Researcher: The target is a DNA-binding protein, or possibly one domain of it: MGKNLDIEKSDLPEKLAKPALRALTGAGIFRLDQLSKLSEAEILKLHGMGPKAVEQIREALAAKGLSFAD

The starting nanobody, numbered sequentially rather than by an antibody scheme, is: DVQLVESGGGLVQAGGSLRLSCAASGFTRSDSPMYWGRQAPGKGREWVSGISPGSHIIYYASSVKGRFTISRDNAKNTLYLQMNNLKPEDTALYYCATQENLDTDTGYYLVYWGQGTQVTVSS

The two are predicted to dock like this:
Amino acid sequence: MGKNLDIEKSDLPEKLAKPALRALTGAGIFRLDQLSKLSEAEILKLHGMGPKAVEQIREALAAKGLSFAD
Amino acid sequence: DVQLVESGGGLVQAGGSLRLSCAASGFTRSDSPMYWGRQAPGKGREWVSGISPGSHIIYYASSVKGRFTISRDNAKNTLYLQMNNLKPEDTALYYCATQENLDTDTGYYLVYWGQGTQVTVSS
């Protein structure tokens, strides 16, 4: 019935540094459930991702009962 | 205007294979991430697989990992899904999608969808 276009809200942590947010969204990652299908090692390879950002994401995943893969 | 057109669906027996294609047009200036989703009768939409702009990050739903392979040809603006060892539970309308960031600070993004191509797997 409607258009083939939706507007959605990301659930990535709002306190992430801008470089980390840009790294994730540039790779097409807008949701925490996408991150649960990837390992920490895969995410750390993105330019702009550092250990602090990964820690923040890990905490956000845990709050939803999720975790990084492997 | 972004337009996504899927093809390659059909009726196949369990254990068979199909290759889906998604022709994309109307993108902005940057390469965009692309995804396959599916919707079975009476169920919500499920993300099946996704691929990043540089093809450096690829993910799969656990139910299809090892059986499905996503790929893209950026020169042709075409996304593919090779589906092997198909099962009756893979029966669904398969659609491609792409996402465009609206605003990093507010966290909103656009999701564009294709019309879908039907895949039916008989036992």
């Amino acid at each position: 019935m409607g258009k083939n276009l939706d507007i959605e809200k990301s659930d990535l942590p709002e306190k992430l540094a801008k470089p980390a947010l840009r790294a994730l969204t540039g790779a097409g990652i807008f949701r925490l459930d996408q991150l649960s299908k990837l390992s920490e090692a895969e995410i750390l390879k993105l330019h702009g991702m550092g250990p602090k950002a990964v820690e923040q994401i890990r905490e956000a995943l845990a709050a939803k009962g999720l975790s990084f893969a492997d | 205007d972004v337009q996504l057109v899927e093809s390659g669906g059909g009726l196949v027996q369990a254990g068979g294979s199909l290759r889906l294609s998604c022709a994309a047009s109307g993108f902005t200036r940057s390469d965009s991430p692309m995804y396959w989703g599916r919707q079975a009768p009476g169920k919500g939409r499920e993300w099946v697989s996704g691929i990043s702009p540089g093809s450096h990050i690829i993910y799969y739903a656990s139910s299809v990992k090892g059986r499905f392979t996503i790929s893209r040809d950026n020169a042709k603006n075409t996304l593919y899904l090779q589906m092997n060892n198909l099962k009756p539970e893979d029966t669904a309308l398969y659609y491609c999608a792409t996402q465009e960031n609206l605003d990093t600070d507010t966290g909103y993004y656009l999701v564009y969808w294709g019309q879908g191509t039907q895949v039916t797997v008989s036992s």

Modeller: Every structure and binding outcome here is a computed prediction, not a measurement.

Researcher: What does T106Y do in the binder's CDR3?

Modeller: It is predicted to be neutral. Threonine and tyrosine both hydrogen-bond to target Lys9 through their backbone, which probably makes the side chain unimportant. The starting design remains the baseline.

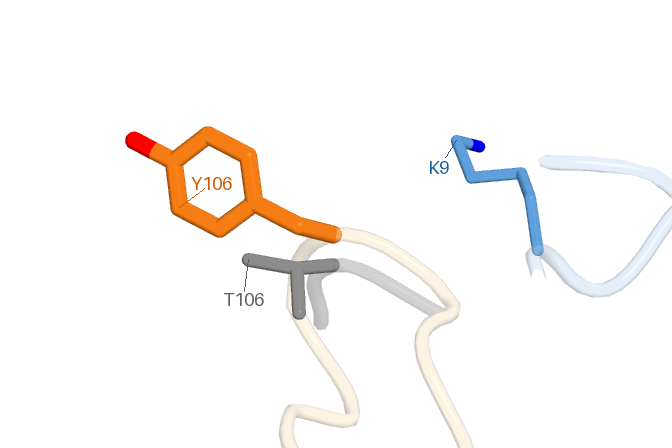
T106Y beside target Lys9, with the old side chain gray, the new one orange and the target blue. Each close-up shows one of several predicted models, with close polar atoms joined by dashes; the text goes by what most predictions agree on, which may be fewer bonds.

Researcher: And D105T+Y112F, in the same loop?

Modeller: Computed binding hardly moves, so neither is kept. Thr105 gives up the aspartate's salt bridge to target Lys18, while Phe112 rests against target Leu5 as tyrosine does. Neither the bridge nor the hydroxyl looks essential here, unless the substitutions offset each other.

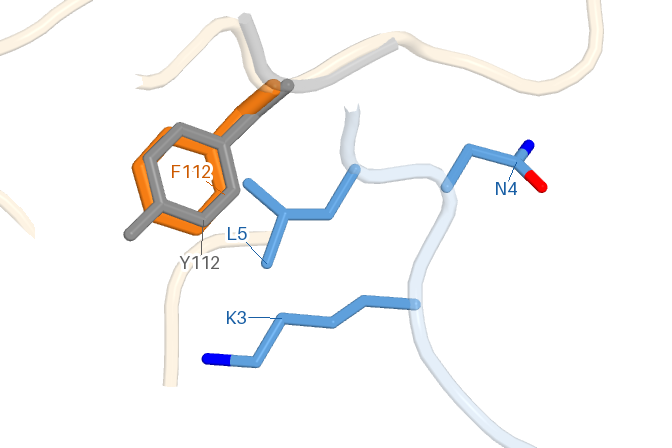
Y112F with target Lys3, Asn4 and Leu5.

Researcher: What about removing another CDR3 hydroxyl with Y108F?

Modeller: Predicted affinity is about the same, and Tyr108 stays. Either ring lies against target Ile7 and Lys9, suggesting the hydroxyl adds little. Elsewhere, binder Leu102 gains contact with target Phe30, and binder Arg45 loses its salt bridge to target Asp6.

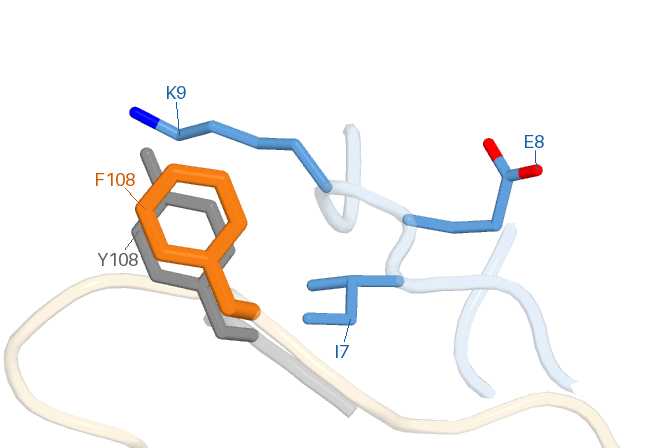
Y108F with target Ile7, Glu8 and Lys9.

Researcher: How does Q99P, early in CDR3, fare?

Modeller: Predicted affinity rises sharply, making this design the baseline. Proline sits against target Phe30, as glutamine does, and binder Pro33, Leu102 and Tyr108 gain contacts with target Ala27, Phe30 and Glu8, respectively. Its nonpolar ring may suit the aromatic neighbour better, while its restricted backbone may hold the loop in a favorable shape.

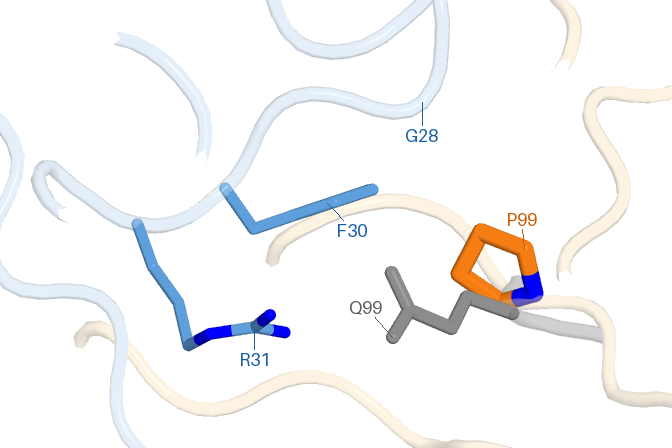
Q99P with target Gly28, Phe30 and Arg31.

Researcher: What happens with Y109F, further along CDR3?

Modeller: Computed binding goes down steeply, so Tyr109 stays. Phenylalanine preserves the backbone hydrogen bond to target Glu8 and the packing against Glu8, Lys9, Ser10 and Phe30. It touches target Arg31 but loses tyrosine's hydrogen bond to it, which may matter in this particular baseline.

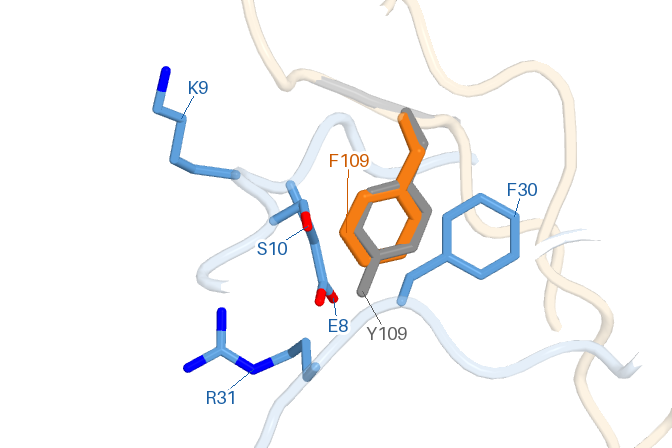
Y109F with target Glu8, Lys9, Ser10, Phe30 and Arg31.

Researcher: And P53H+Y112N, in CDR2 and CDR3?

Modeller: The pair is predicted to diminish binding and is dropped. His53 loses proline's contact with target Ala27, and Asn112 only grazes target Asn4 and Leu5, whereas tyrosine packs against that leucine. Both remove nonpolar contact, so either could be responsible.

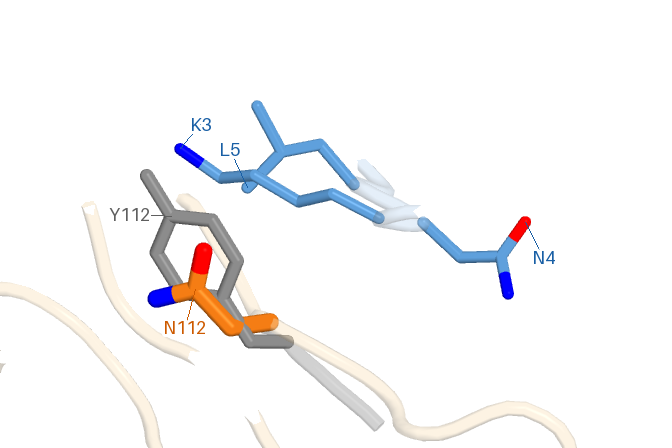
Y112N with target Lys3, Asn4 and Leu5.

Researcher: What does P33L do in CDR1?

Modeller: Predicted affinity is much lower, and Pro33 is retained. Proline fits against target Ala27 and Gly28, while leucine meets Gly26 and Gly28. Binder Tyr35 loses its packing and hydrogen bond to Gly28, and binder Pro53 leaves Ala27. A larger side chain probably disrupts the close approach these small target residues allow.

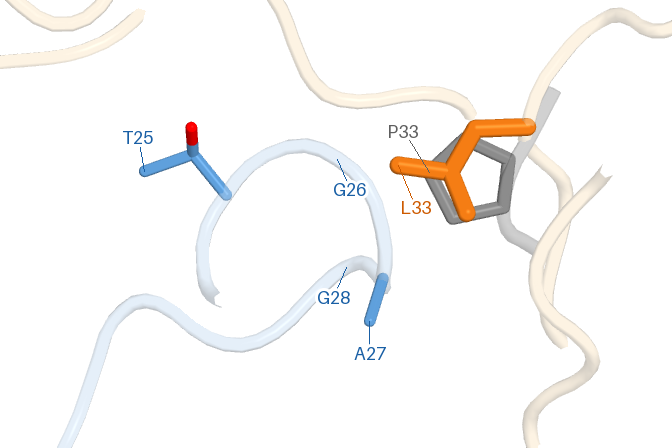
P33L with target Thr25, Gly26, Ala27 and Gly28.

Researcher: How about I57V in CDR2?

Modeller: Predicted affinity falls, so the baseline stands. Isoleucine reaches target Leu38, Glu42 and Leu46, but valine, one carbon smaller, reaches only the leucines. It seems to cover this largely hydrophobic patch less fully.

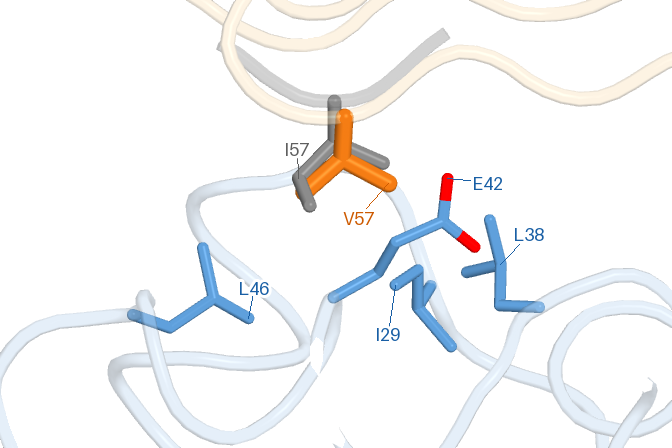
I57V with target Ile29, Leu38, Glu42 and Leu46.

Researcher: What comes of N101L+T104E in CDR3?

Modeller: Computed binding goes up, and both join the baseline. Asn101 only brushes target Phe30, whereas leucine packs against it. Thr104 skims target Leu21, whereas glutamate lies against Lys18, Leu21 and Arg22 and forms salt bridges with both basic residues. Binder Asp105 also gains a bridge to Lys18, though binder Leu102 loses its packing. Hydrophobic contact and complementary charge are both plausible causes, and their contributions cannot be separated.

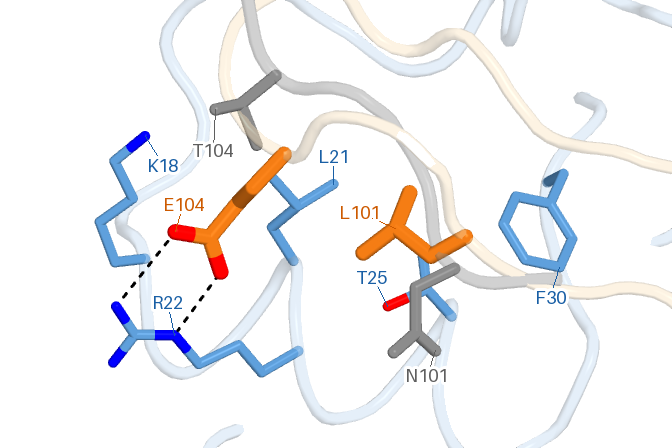
N101L+T104E with target Lys18, Leu21, Arg22, Thr25 and Phe30.

Researcher: What does Y109I do?

Modeller: It is predicted to be strongly deleterious and is not kept. Isoleucine holds the backbone bond to target Glu8 and contacts with Ser10 and Phe30, but no longer packs against Glu8 or Lys9. Binder Tyr59 also loses its hydrogen bond to target Gln34 and contact with Leu38. A short, branched chain apparently cannot span what the ring covers.

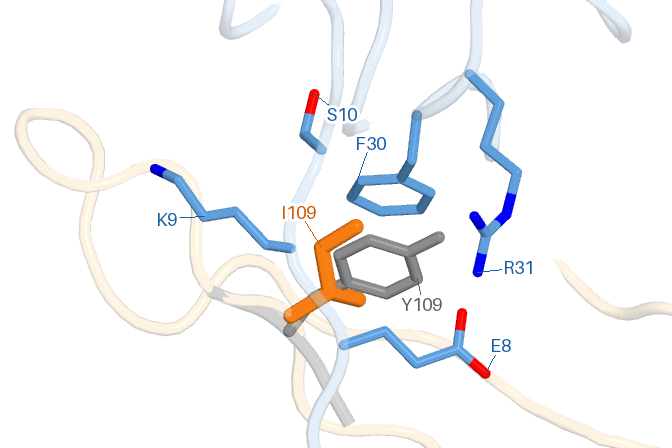
Y109I with target Glu8, Lys9, Ser10, Phe30 and Arg31.

Researcher: And I57H+Y109F?

Modeller: Predicted affinity falls far below the baseline, so neither is adopted. The more polar His57 retains only Leu46 of isoleucine's target partners. Phe109 keeps its backbone bond but stops packing against target Glu8 and Lys9, and binder Tyr35 loses its hydrogen bond to target Gly28. The cost could come from either substitution or both.

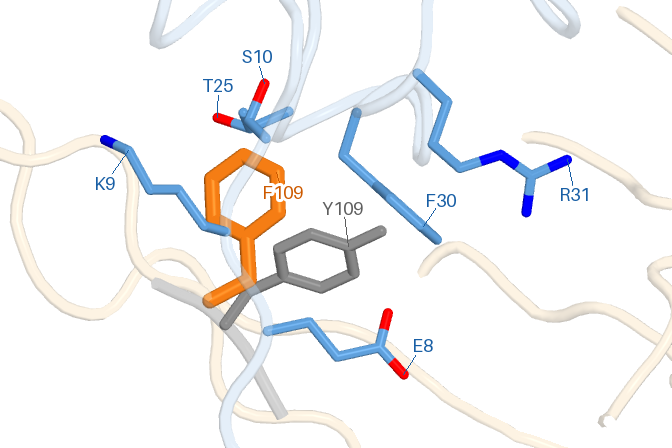
Y109F with target Glu8, Lys9, Ser10, Thr25, Phe30 and Arg31.

Researcher: How does L101E+E104D compare?

Modeller: Computed binding goes down by a wide margin, and the baseline holds. Glu101 hydrogen-bonds to target Thr25 but puts a charge against hydrophobic Phe30. Asp104 has no stable contact, losing the salt bridges to target Lys18 and Arg22, perhaps because it is too short. Both changes may contribute.

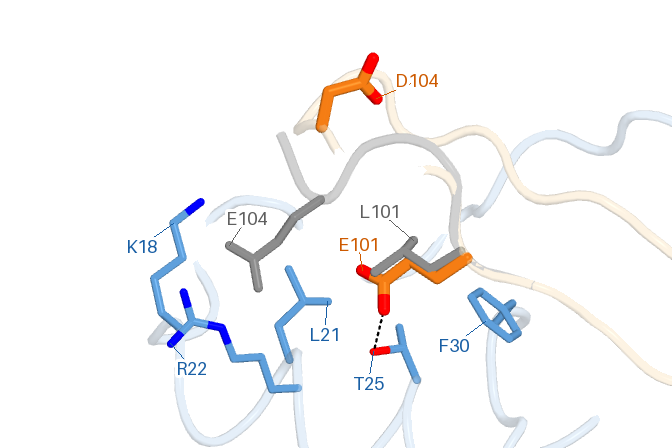
L101E+E104D with target Lys18, Leu21, Arg22, Thr25 and Phe30.

Researcher: What about R29F in CDR1?

Modeller: It is predicted to boost binding and enters the baseline. Neither arginine nor phenylalanine consistently touches the target, while binder Pro53 and Glu104 lose packing against target Ala27 and Lys18, respectively. The contacts do not explain this gain.

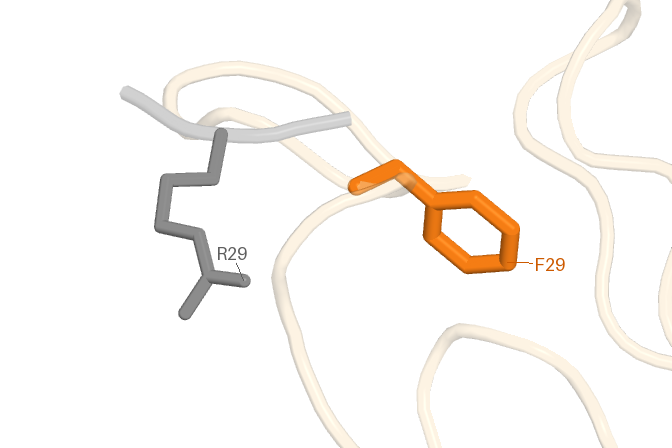
R29F, with the old binder laid onto the new pose and no target residue close enough to draw.

Researcher: What happens with Y109F+L110V?

Modeller: Predicted affinity is essentially unchanged, and the baseline stays. Phe109 reproduces tyrosine's contacts, while Val110 keeps target Leu5 but loses Ile7. Tyr109 has no hydrogen bond to target Arg31 in this baseline, which might make its hydroxyl dispensable, although compensation by valine is also possible.

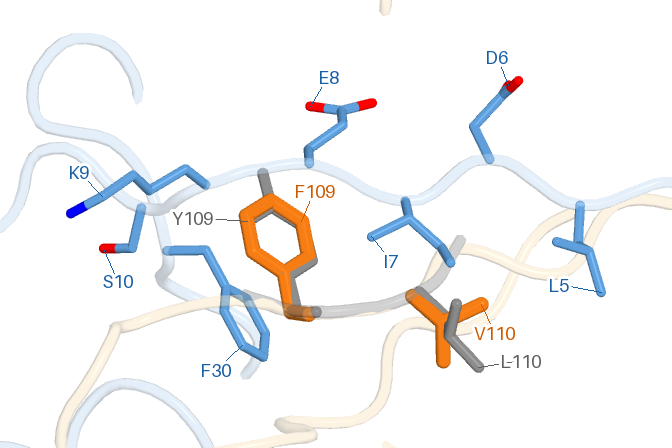
Y109F+L110V with target Leu5 through Ser10 and Phe30.

Researcher: And Y59L in CDR2?

Modeller: Predicted affinity is far lower, so Tyr59 remains. Tyrosine hydrogen-bonds to target Gln34 and lies along Gln34, Lys37 and Leu38. Leucine cannot form that bond and settles against Leu38, Glu42 and Leu46. Binder Tyr35 and Ser52 also lose target Gly28 and Ala27, suggesting the tyrosine helps position this whole face.

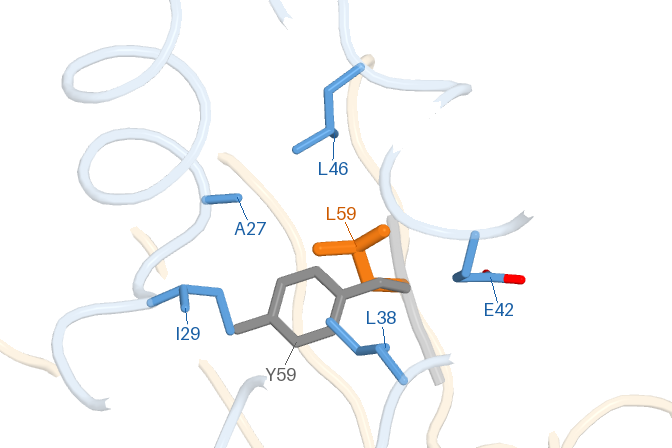
Y59L, with the old binder laid onto the new pose, near target Ala27, Ile29, Leu38, Glu42 and Leu46.

Researcher: What does I57R do?

Modeller: It is predicted to diminish binding greatly and is dropped. Arginine hydrogen-bonds to the backbone of target Lys45 and keeps Leu46, but gives up Leu38 and Glu42. Binder Tyr35 and Ser52 again lose their partners. As with valine and histidine, the patch seems less well covered than it is by isoleucine.

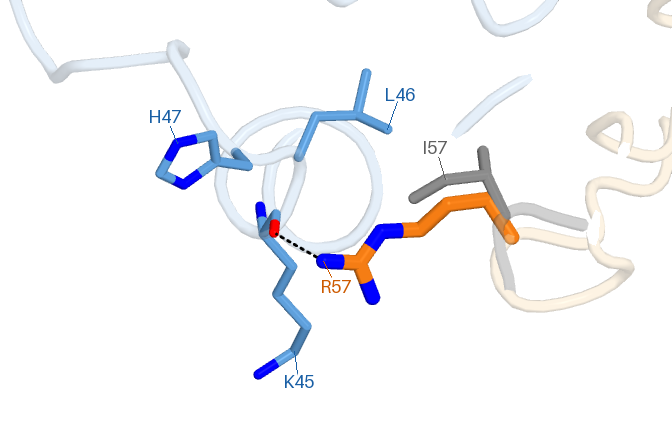
I57R, with the old binder laid onto the new pose, near target Lys45, Leu46 and His47.

Researcher: How about P53L?

Modeller: Computed binding goes down, so Pro53 stays. Proline lightly touches target Gly26 and Ala27, and leucine grazes only Gly26. Such faint contacts explain little, though proline may help shape CDR2.

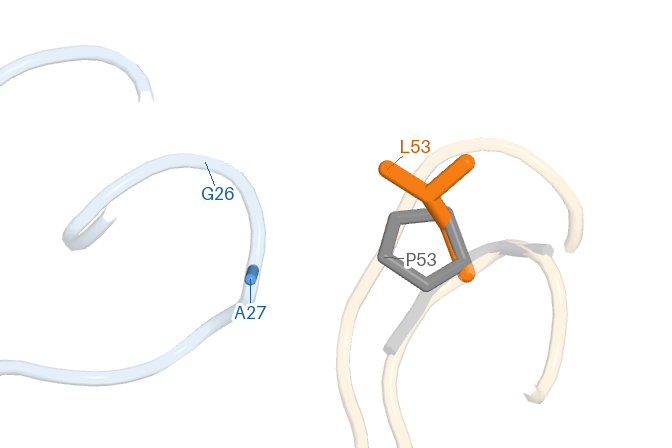
P53L with target Gly26 and Ala27.

Researcher: And Y109M?

Modeller: Predicted affinity falls sharply, and the baseline is unchanged. Methionine keeps the backbone bond to target Glu8 and packs against Glu8 and Phe30, but loses Lys9 and Ser10. Like isoleucine, it appears unable to replace a broad, flat ring.

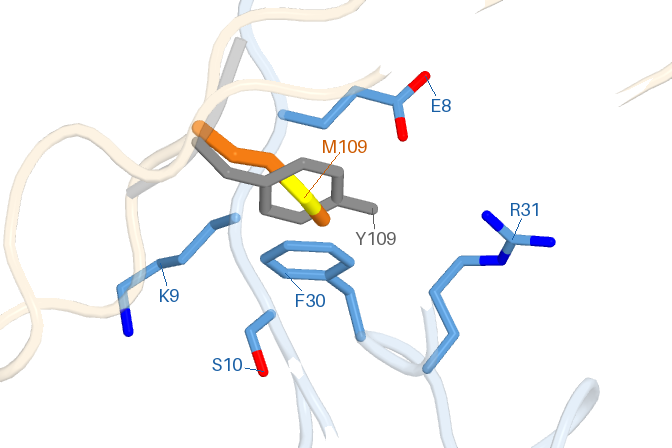
Y109M with target Glu8, Lys9, Ser10, Phe30 and Arg31.

Researcher: Which design is best overall?

Modeller: The one carrying R29F+Q99P+N101L+T104E, with a confidently modelled interface and much higher predicted affinity than the start: DVQLVESGGGLVQAGGSLRLSCAASGFTFSDSPMYWGRQAPGKGREWVSGISPGSHIIYYASSVKGRFTISRDNAKNTLYLQMNNLKPEDTALYYCATPELLDEDTGYYLVYWGQGTQVTVSS

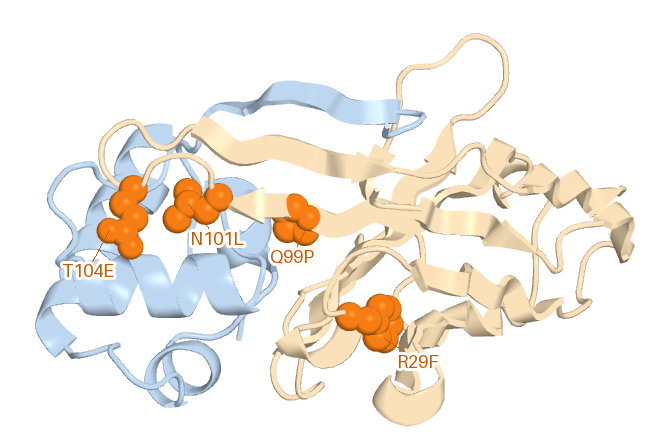
The whole final complex, with the target pale blue, the binder pale orange and side chains that differ from the start as orange spheres.

Researcher: What does this target want from a binder?

Modeller: The predictions favor a binder whose backbone, from Thr106 to Gly114, hydrogen-bonds along target Asn4 to Ser10. Positions 106 and 108 tolerate the substitutions tried, but 109 appears to need an aromatic ring, most reliably tyrosine. Against target Phe30, proline is favored at binder position 99. Leu101 and Glu104 are favored as a pair, offering a nonpolar chain to Phe30 and a long acidic one to the basic target helix around Arg22. Binder Phe29 is preferred for reasons that remain unclear.

In CDR1 and CDR2, the predictions favor compact prolines at 33 and 53 near target Gly26 to Gly28, isoleucine at 57 across target Leu38 and Leu46, and tyrosine at 59 to bond with target Gln34. They argue against bulkier residues in place of those prolines, smaller or polar ones at 57, losing the ring at 59 or 109, and combining a charge at 101 with a shorter acid at 104. They also favor preserving the hydrogen bond from binder Tyr35 to target Gly28, since every design that loses it has much lower predicted affinity.